Researcher: The target is a HicB family protein from Alphaproteobacteria, possibly a single domain of it: MIFEFGNEAMDLREYKGHSAVIEFDDEDEIFVGHVAGVTDLVGFHAKTVTGLETAFHEAVDDYLRILAKAAG

The starting binder is this nanobody, numbered sequentially rather than by an antibody scheme: QVQLQESGGGLVQAGGSLRLSCAASGNSISRYMMGWYRQAPGKEREFVAGIFGGSTNYADSVKGRFTISRDNAKNTVYLQMNSLKPEDTAVYYCAAVPYGSSKHYWGQGTQVTVSS

The predicted pose of the binder on its target:
């Protein structure tokens, strides 16, 4: 998936089989995102592109830990 | 800190419809991922629907029957429930989750009972 900010294309690659949907919040000047297609509210935010990828990976990892704990 | 108040639950016959509302205060719903969960007696709370900016997601058991929406001006999230089945009987909870958090802020819940 590619999203654009200004005249630049950004592409957050899938992580552990999950993809992200990204938006930019103009008012707070911050990226916000959520993990697509999961059965929970899983999201993240960051001020920079590098931080965004790290936050996405952490959100997926946290979600997977929660799933593993629930399964038992 | 956001506070959530659900309304619109009740008793309805199978095949009927209900619209749930979740009024938020203390912060704007635009700052949160918003969603609905439900809990039937003796079962764990389960995800029903979520809304994230312009995107939505639904549990398979409700796709095509339930629609989540929001009105930022009224700071309110809705769940339109159509073609209700007895297995939809549960307490329905509104949830708000800040982006970057797994912390769920919950409402107190509203009972939906679907009679056959």
């Amino acid at each position: 998936m590619i999203f654009e900010f200004g005249n630049e294309a950004m592409d957050l690659r899938e992580y552990k089989g999950h993809s992200a949907v990204i938006e930019f919040d103009d008012e707070d000047e911050i990226f916000v995102g959520h993990v697509a297609g999961v059965t929970d509210l899983v999201g993240f935010h960051a001020k920079t592109v590098t931080g965004l990828e790290t936050a996405f990976h952490e959100a997926v990892d946290d979600y997977l830990r929660i799933l593993a704990k629930a399964a038992g | 800190q956001v506070q959530l108040q659900e309304s619109g639950g009740g008793l309805v016959q199978a095949g009927g419809s209900l619209r749930l509302s979740c009024a938020a205060s203390g912060n704007s719903i635009s700052r949160y991922m918003m969603g609905w969960y439900r809990q039937a007696p003796g079962k764990e709370r389960e995800f029903v629907a979520g809304i994230f900016g312009g995107s939505t997601n639904y549990a398979d058991s409700v796709k095509g029957r339930f629609t989540i929406s929001r009105d930022n001006a009224k700071n309110t999230v809705y769940l339109q429930m159509n073609s209700l089945k007895p297995e939809d009987t549960a307490v329905y909870y509104c949830a708000a989750v800040p982006y970057g958090s797994s912390k769920h802020y919950w409402g107190q819940g509203t009972q939906v009972t679907v009679s056959s």

Where does it sit?

Modeller: It covers the target's strands around Glu23, Val32 to His34 and Gly43 to His45, plus the neighboring loops. Target Leu41 lies against binder Met33, Tyr37, Phe47, Phe52 and Val97, while target Asp40 hydrogen-bonds to binder Tyr37 and His104. All the structures and outcomes here are computed, and none is measured.

Researcher: What does Y99M do in CDR3?

Modeller: Predicted affinity is about unchanged. Binder Tyr99 rests on target Val32, Gly33, Phe44 and His45, whereas methionine finds no lasting contact. The interface rearranges: binder Met33 trades target Val42 and Gly43 for His34, and binder Tyr37 stops packing on target Leu41. The backbone of binder Gly100 gains hydrogen bonds to target Phe44 and His45, which may compensate. The starting sequence remains the working design.

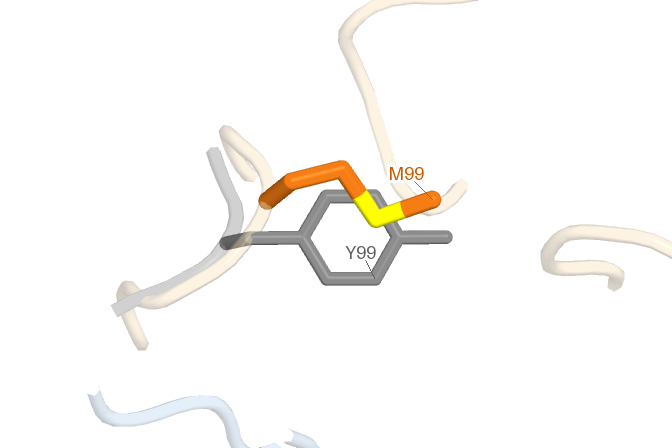
Y99M, with the old binder overlaid on the new pose and no target residue near enough to draw; close-ups show old side chains in gray, new ones in orange and target residues in blue. In every panel, a dashed line is a polar contact in that particular model; a bond that most other predictions lack is treated as absent in the text.

Researcher: And F52H, in CDR2?

Modeller: That design is predicted to bind worse. Binder Phe52 packs against target His34 and Leu41, and with histidine there is no reliable pose. A smaller, more polar ring probably covers the leucine less well.

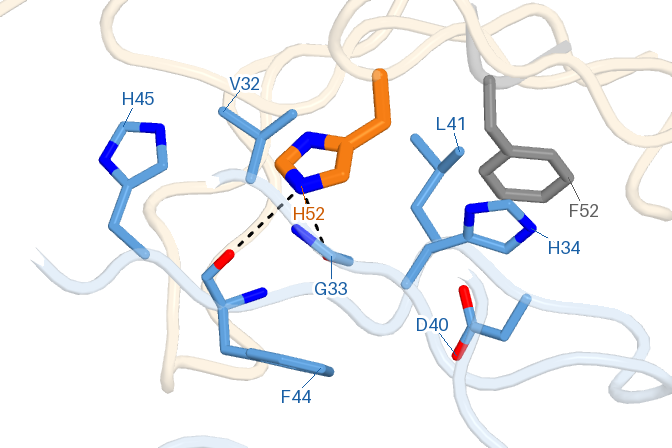
F52H, with target residues including His34, Asp40 and Leu41.

Researcher: How about A95N, at the base of CDR3?

Modeller: It is computed to be unfavorable. Binder Ala95 only grazes target Leu41, and the asparagine design has no trustworthy placement. There may be little room for a polar amide beside that leucine.

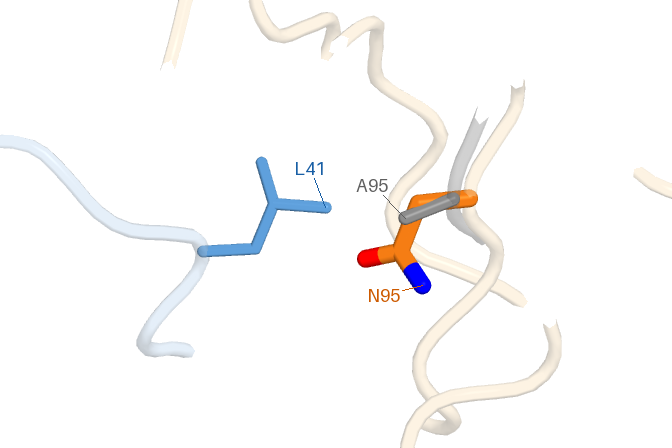
A95N beside target Leu41.

Researcher: What happens with G35N in CDR1?

Modeller: Predicted affinity falls sharply. Binder Gly35 also just brushes target Leu41, and again the mutant cannot be placed with confidence. My inference is that glycine leaves space for the leucine, which asparagine would invade.

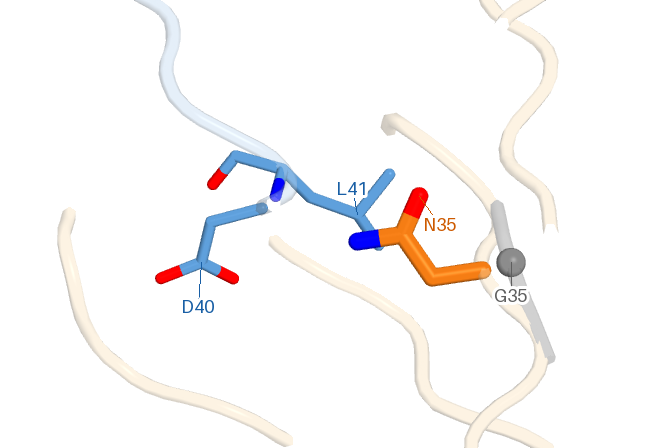
G35N overlaid on the earlier design's pose, with target Asp40 and Leu41.

Researcher: And M33E, in the same loop?

Modeller: The mutation is computed to be unfavorable. Binder Met33 lies across target Leu41, Val42 and Gly43. Glutamate gives no dependable pose, plausibly because it puts a negative charge on a nonpolar patch of an already acidic target.

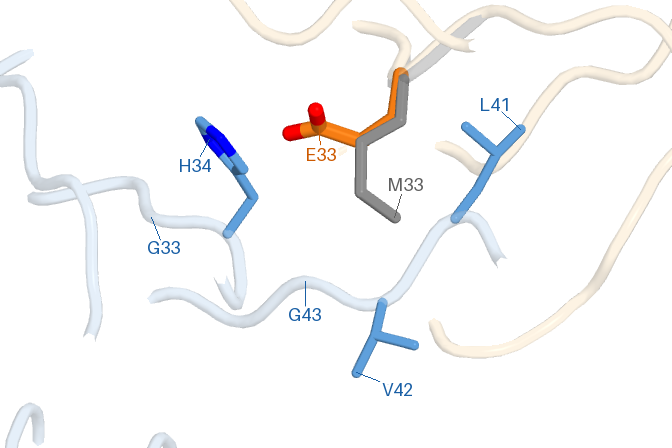
M33E overlaid on the earlier design's pose, with target Gly33, His34, Leu41, Val42 and Gly43.

Researcher: What about N57L in CDR2?

Modeller: It is predicted to bind worse. Binder Asn57 touches target Gly37 and hydrogen-bonds to the backbone of target Val38. Leucine cannot make that bond, but its pose is too uncertain to show whether that matters.

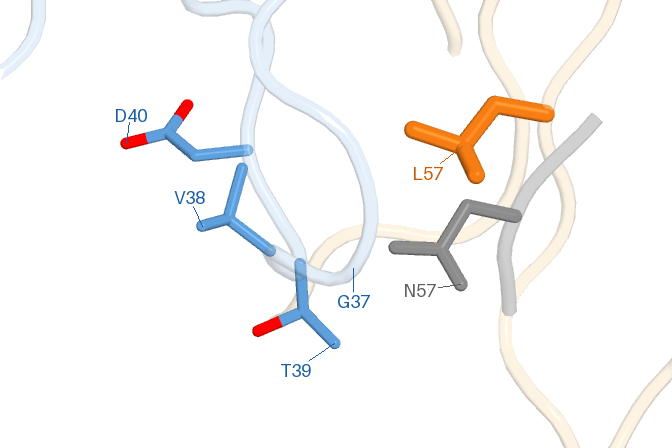
N57L near target Gly37, Val38, Thr39 and Asp40.

Researcher: And N57H?

Modeller: Predicted affinity falls here too, with no convincing pose. Histidine can hydrogen-bond, so that ability alone seems insufficient, and its rigid ring may fit this target loop poorly. The working design is still the starting sequence.

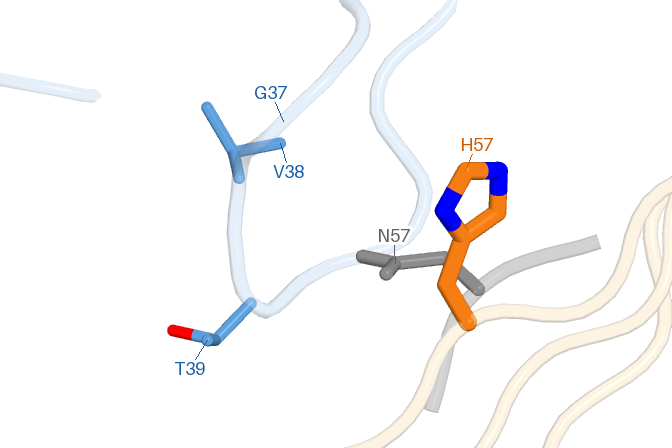
N57H near target Gly37, Val38 and Thr39.

Researcher: How does G53R fare in CDR2?

Modeller: It is computed to be roughly neutral. Binder Gly53 hardly reaches target Glu23, while arginine forms a salt bridge with it. However, binder Arg31 loses its bridge to target Asp28, and binder Tyr99 leaves target Val32 and Gly33. The gain and losses may cancel, and the mutation is not kept.

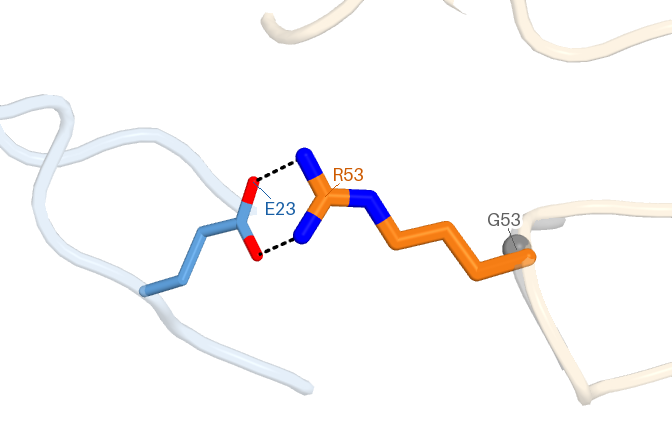
G53R and target Glu23, with the old binder overlaid on the new pose.

Researcher: And G53I?

Modeller: Predicted affinity rises sharply. Where glycine offers almost nothing, isoleucine packs against target Glu23, Asp25 and Val32, and its backbone hydrogen-bonds to Glu23. A compact, branched side chain probably fills unused space and steadies the loop, since even acidic residues have nonpolar stems to rest on. This becomes the working design.

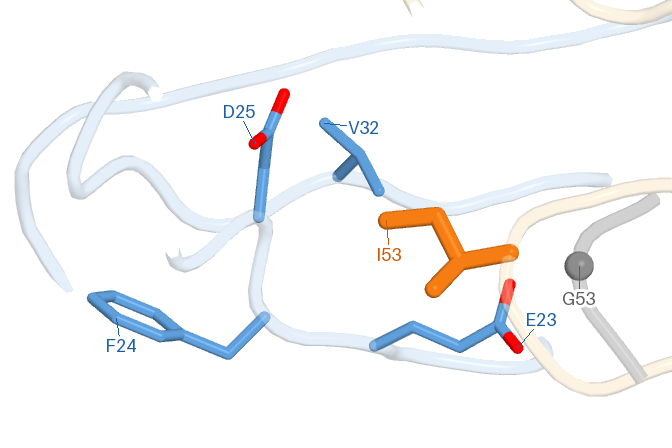
G53I among target Glu23, Phe24, Asp25 and Val32.

Researcher: With Ile53 in the binder, what does S30K do in CDR1?

Modeller: Predicted affinity holds about level. Binder Ser30 makes only glancing contact with target Glu27, and lysine forms a salt bridge to it. A lone, exposed ion pair may earn little in competition with water. Serine stays.

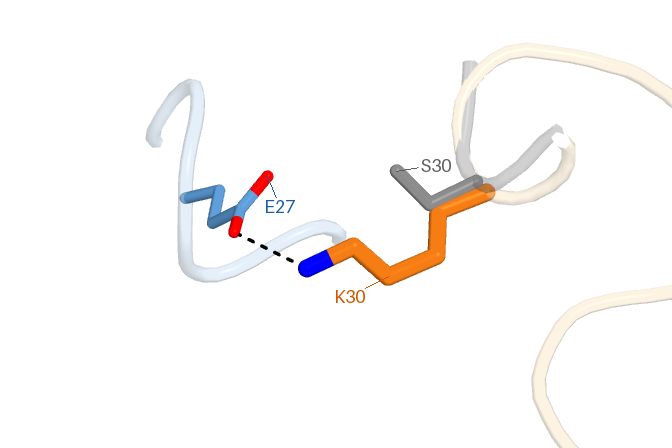
S30K beside target Glu27.

Researcher: And the opposite charge, S30D?

Modeller: That is computed to be unfavorable. Aspartate brings a negative charge close to target Glu27, so repulsion is the likely cause.

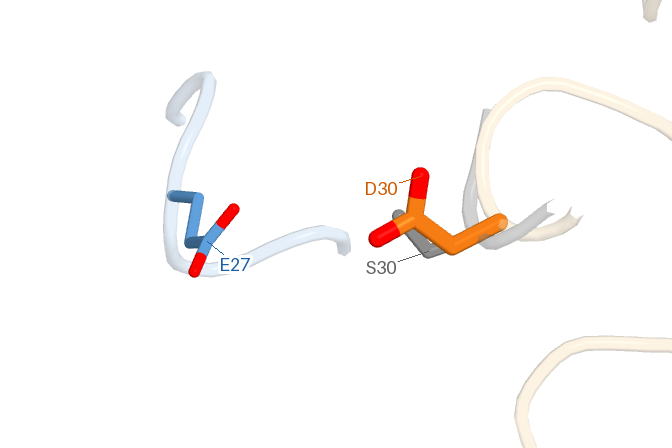
S30D beside target Glu27.

Researcher: What about Y99F?

Modeller: It is predicted to bind worse. Of the tyrosine's partners on the target, phenylalanine keeps Val32 but loses Gly33, Phe44 and His45. Binder Ser55 gains a hydrogen bond to target His34, apparently too little in return. The contacts don't explain why removing a hydroxyl disturbs the packing so much.

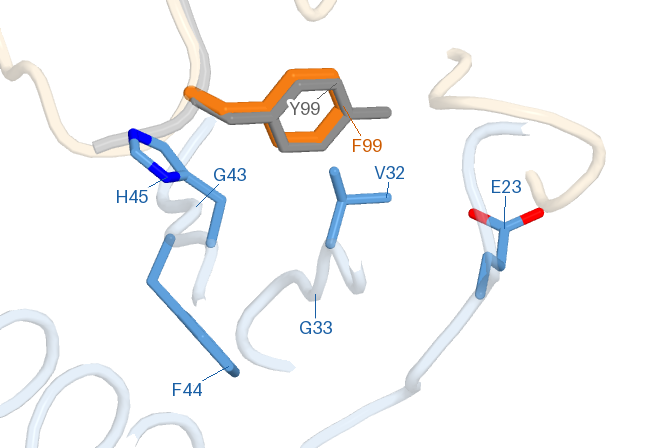
Y99F, with target residues including Val32, Gly33, Phe44 and His45.

Researcher: How does I53F compare with the working design?

Modeller: It is computed to be strongly unfavorable. Phenylalanine still packs on target Glu23, Asp25 and Val32, but the backbones of binder residue 53 and Ser55 both lose their hydrogen bonds to Glu23. The larger ring seems to push the loop out of position, so Ile53 stays.

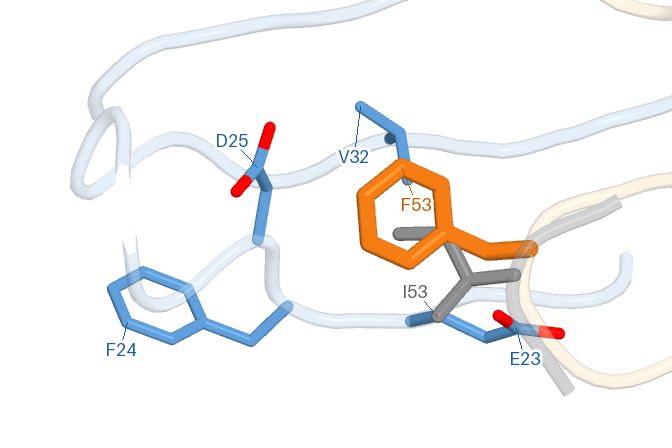
I53F among target Glu23, Phe24, Asp25 and Val32.

Researcher: And S30R?

Modeller: This design is predicted to bind better. In place of serine's faint contact, arginine forms salt bridges with target Asp25 and Glu27 and also packs against Glu27. Its broad guanidinium group spans two carboxylates where lysine engages one, which could explain the difference between them. The working design is now S30R/G53I.

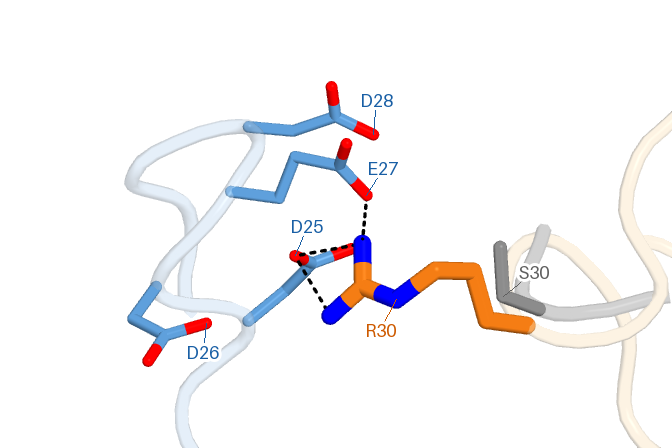
S30R beside target Asp25, Asp26, Glu27 and Asp28.

Researcher: What does Y99K do on that background?

Modeller: Predicted affinity falls steeply. Lysine forms a salt bridge with target Asp25 but abandons the tyrosine's packing on target Val32, Gly33, Phe44 and His45. Binder Arg31 also loses its bridge to target Asp28, and binder Gly100 loses a backbone hydrogen bond to target Gly43. Methionine, which is tolerated in the starting design, gives up the same packing but comes with new backbone bonds, so the lack of such compensation may matter here.

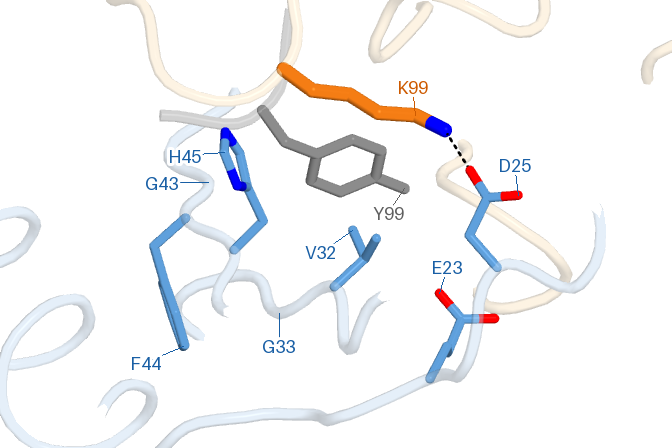
Y99K, with target residues including Asp25, Val32, Gly43, Phe44 and His45.

Researcher: And G100S, next door in CDR3?

Modeller: It is computed to be unfavorable. Binder Gly100 pairs backbone to backbone with target Gly43, while serine instead packs on target His45. Binder Tyr99 loses His45 and gains a backbone hydrogen bond to target Phe44. Glycine may allow a closer fit along this strand.

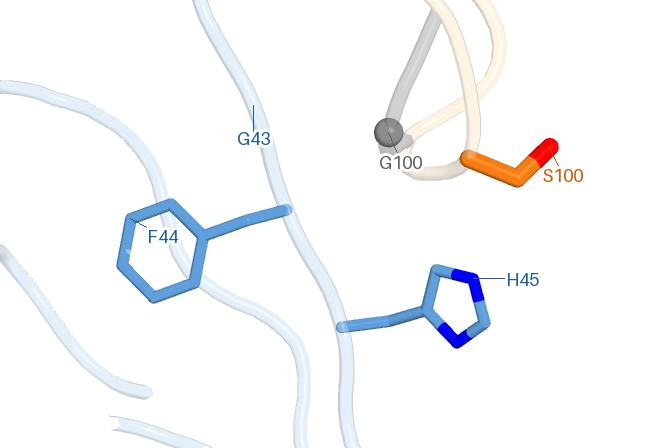
G100S beside target Gly43, Phe44 and His45.

Researcher: What about F52S?

Modeller: The design is predicted to bind much worse. Serine hydrogen-bonds to target Glu23, but the ring's packing on target His34 and Leu41 is gone, and binder Tyr99 slips off target Gly33. Together with the histidine result, this suggests the position needs a large nonpolar surface.

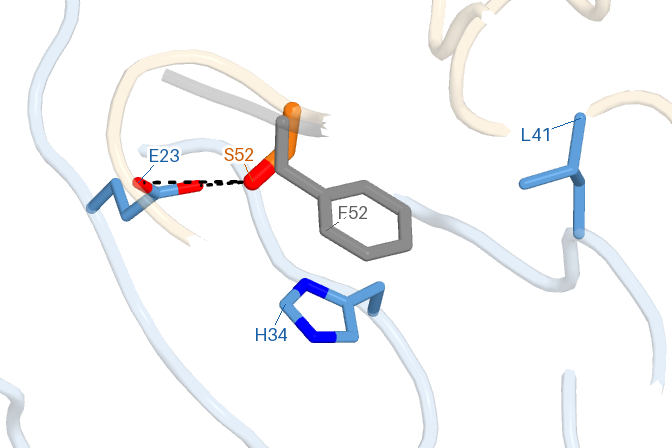
F52S with target Glu23, His34 and Leu41.

Researcher: And N57M?

Modeller: Predicted affinity rises. In the working design, binder Asn57 hydrogen-bonds to the backbone of target Val38, and methionine exchanges that bond for packing on target Ala36. Its flexible, unbranched chain may reach a spot that leucine and histidine cannot, although those designs also lack Arg30 and Ile53, so the comparison is imperfect. The mutation is kept.

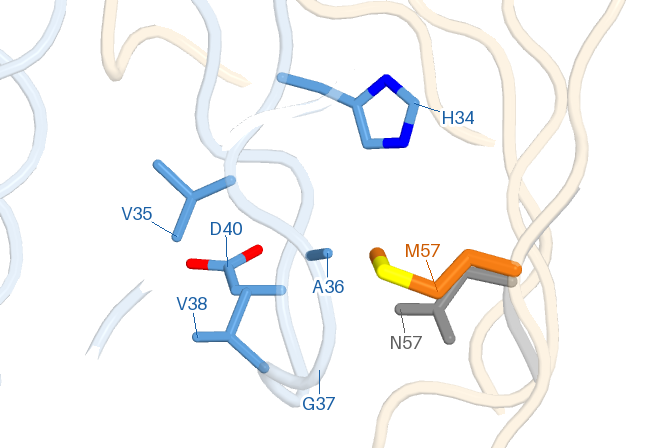
N57M, with target residues including Ala36, Gly37 and Val38.

Researcher: Which design is best overall?

Modeller: S30R/G53I/N57M has a confidently modelled interface and is predicted to bind far better than the start. Its sequence is: QVQLQESGGGLVQAGGSLRLSCAASGNSIRRYMMGWYRQAPGKEREFVAGIFIGSTMYADSVKGRFTISRDNAKNTVYLQMNSLKPEDTAVYYCAAVPYGSSKHYWGQGTQVTVSS

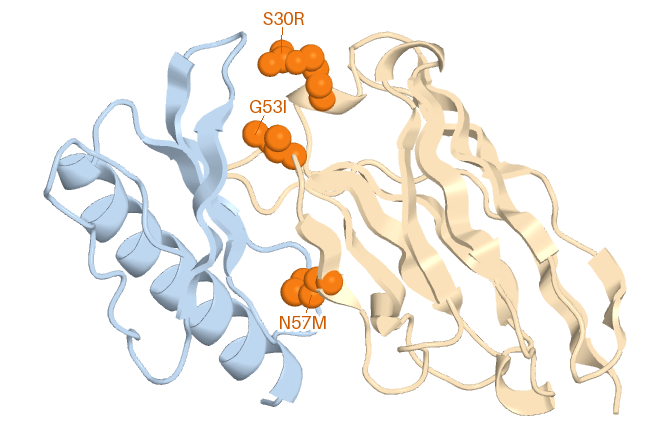
The whole final complex, with the target in pale blue, the binder in pale orange and the side chains that differ from the start as orange spheres.

Researcher: So what does this target want from a binder?

Modeller: The predictions favor a nonpolar cradle for target Leu41, built from binder Met33, Tyr37, Phe47, Phe52 and Val97, with binder Gly35 and Ala95 left small. Binder Tyr37 and His104 hydrogen-bond to target Asp40, though their contributions are not tested individually.

Around that core, they favor a compact hydrophobic side chain at binder position 53, where isoleucine packs on target Val32 and lets the CDR2 backbone bond to target Glu23. Arginine suits binder position 30, reaching target Asp25, Glu27 and, in the final design, Asp28. Flexible methionine suits binder position 57, against target Ala36. In CDR3, they favor keeping Tyr99 on the target's strands and Gly100 paired with target Gly43.

They disfavor polar substitutions around target Leu41, a negative charge near target Glu27 and a bulky ring at binder position 53. A new salt bridge or hydrogen bond brings no predicted gain in these designs when it costs established packing.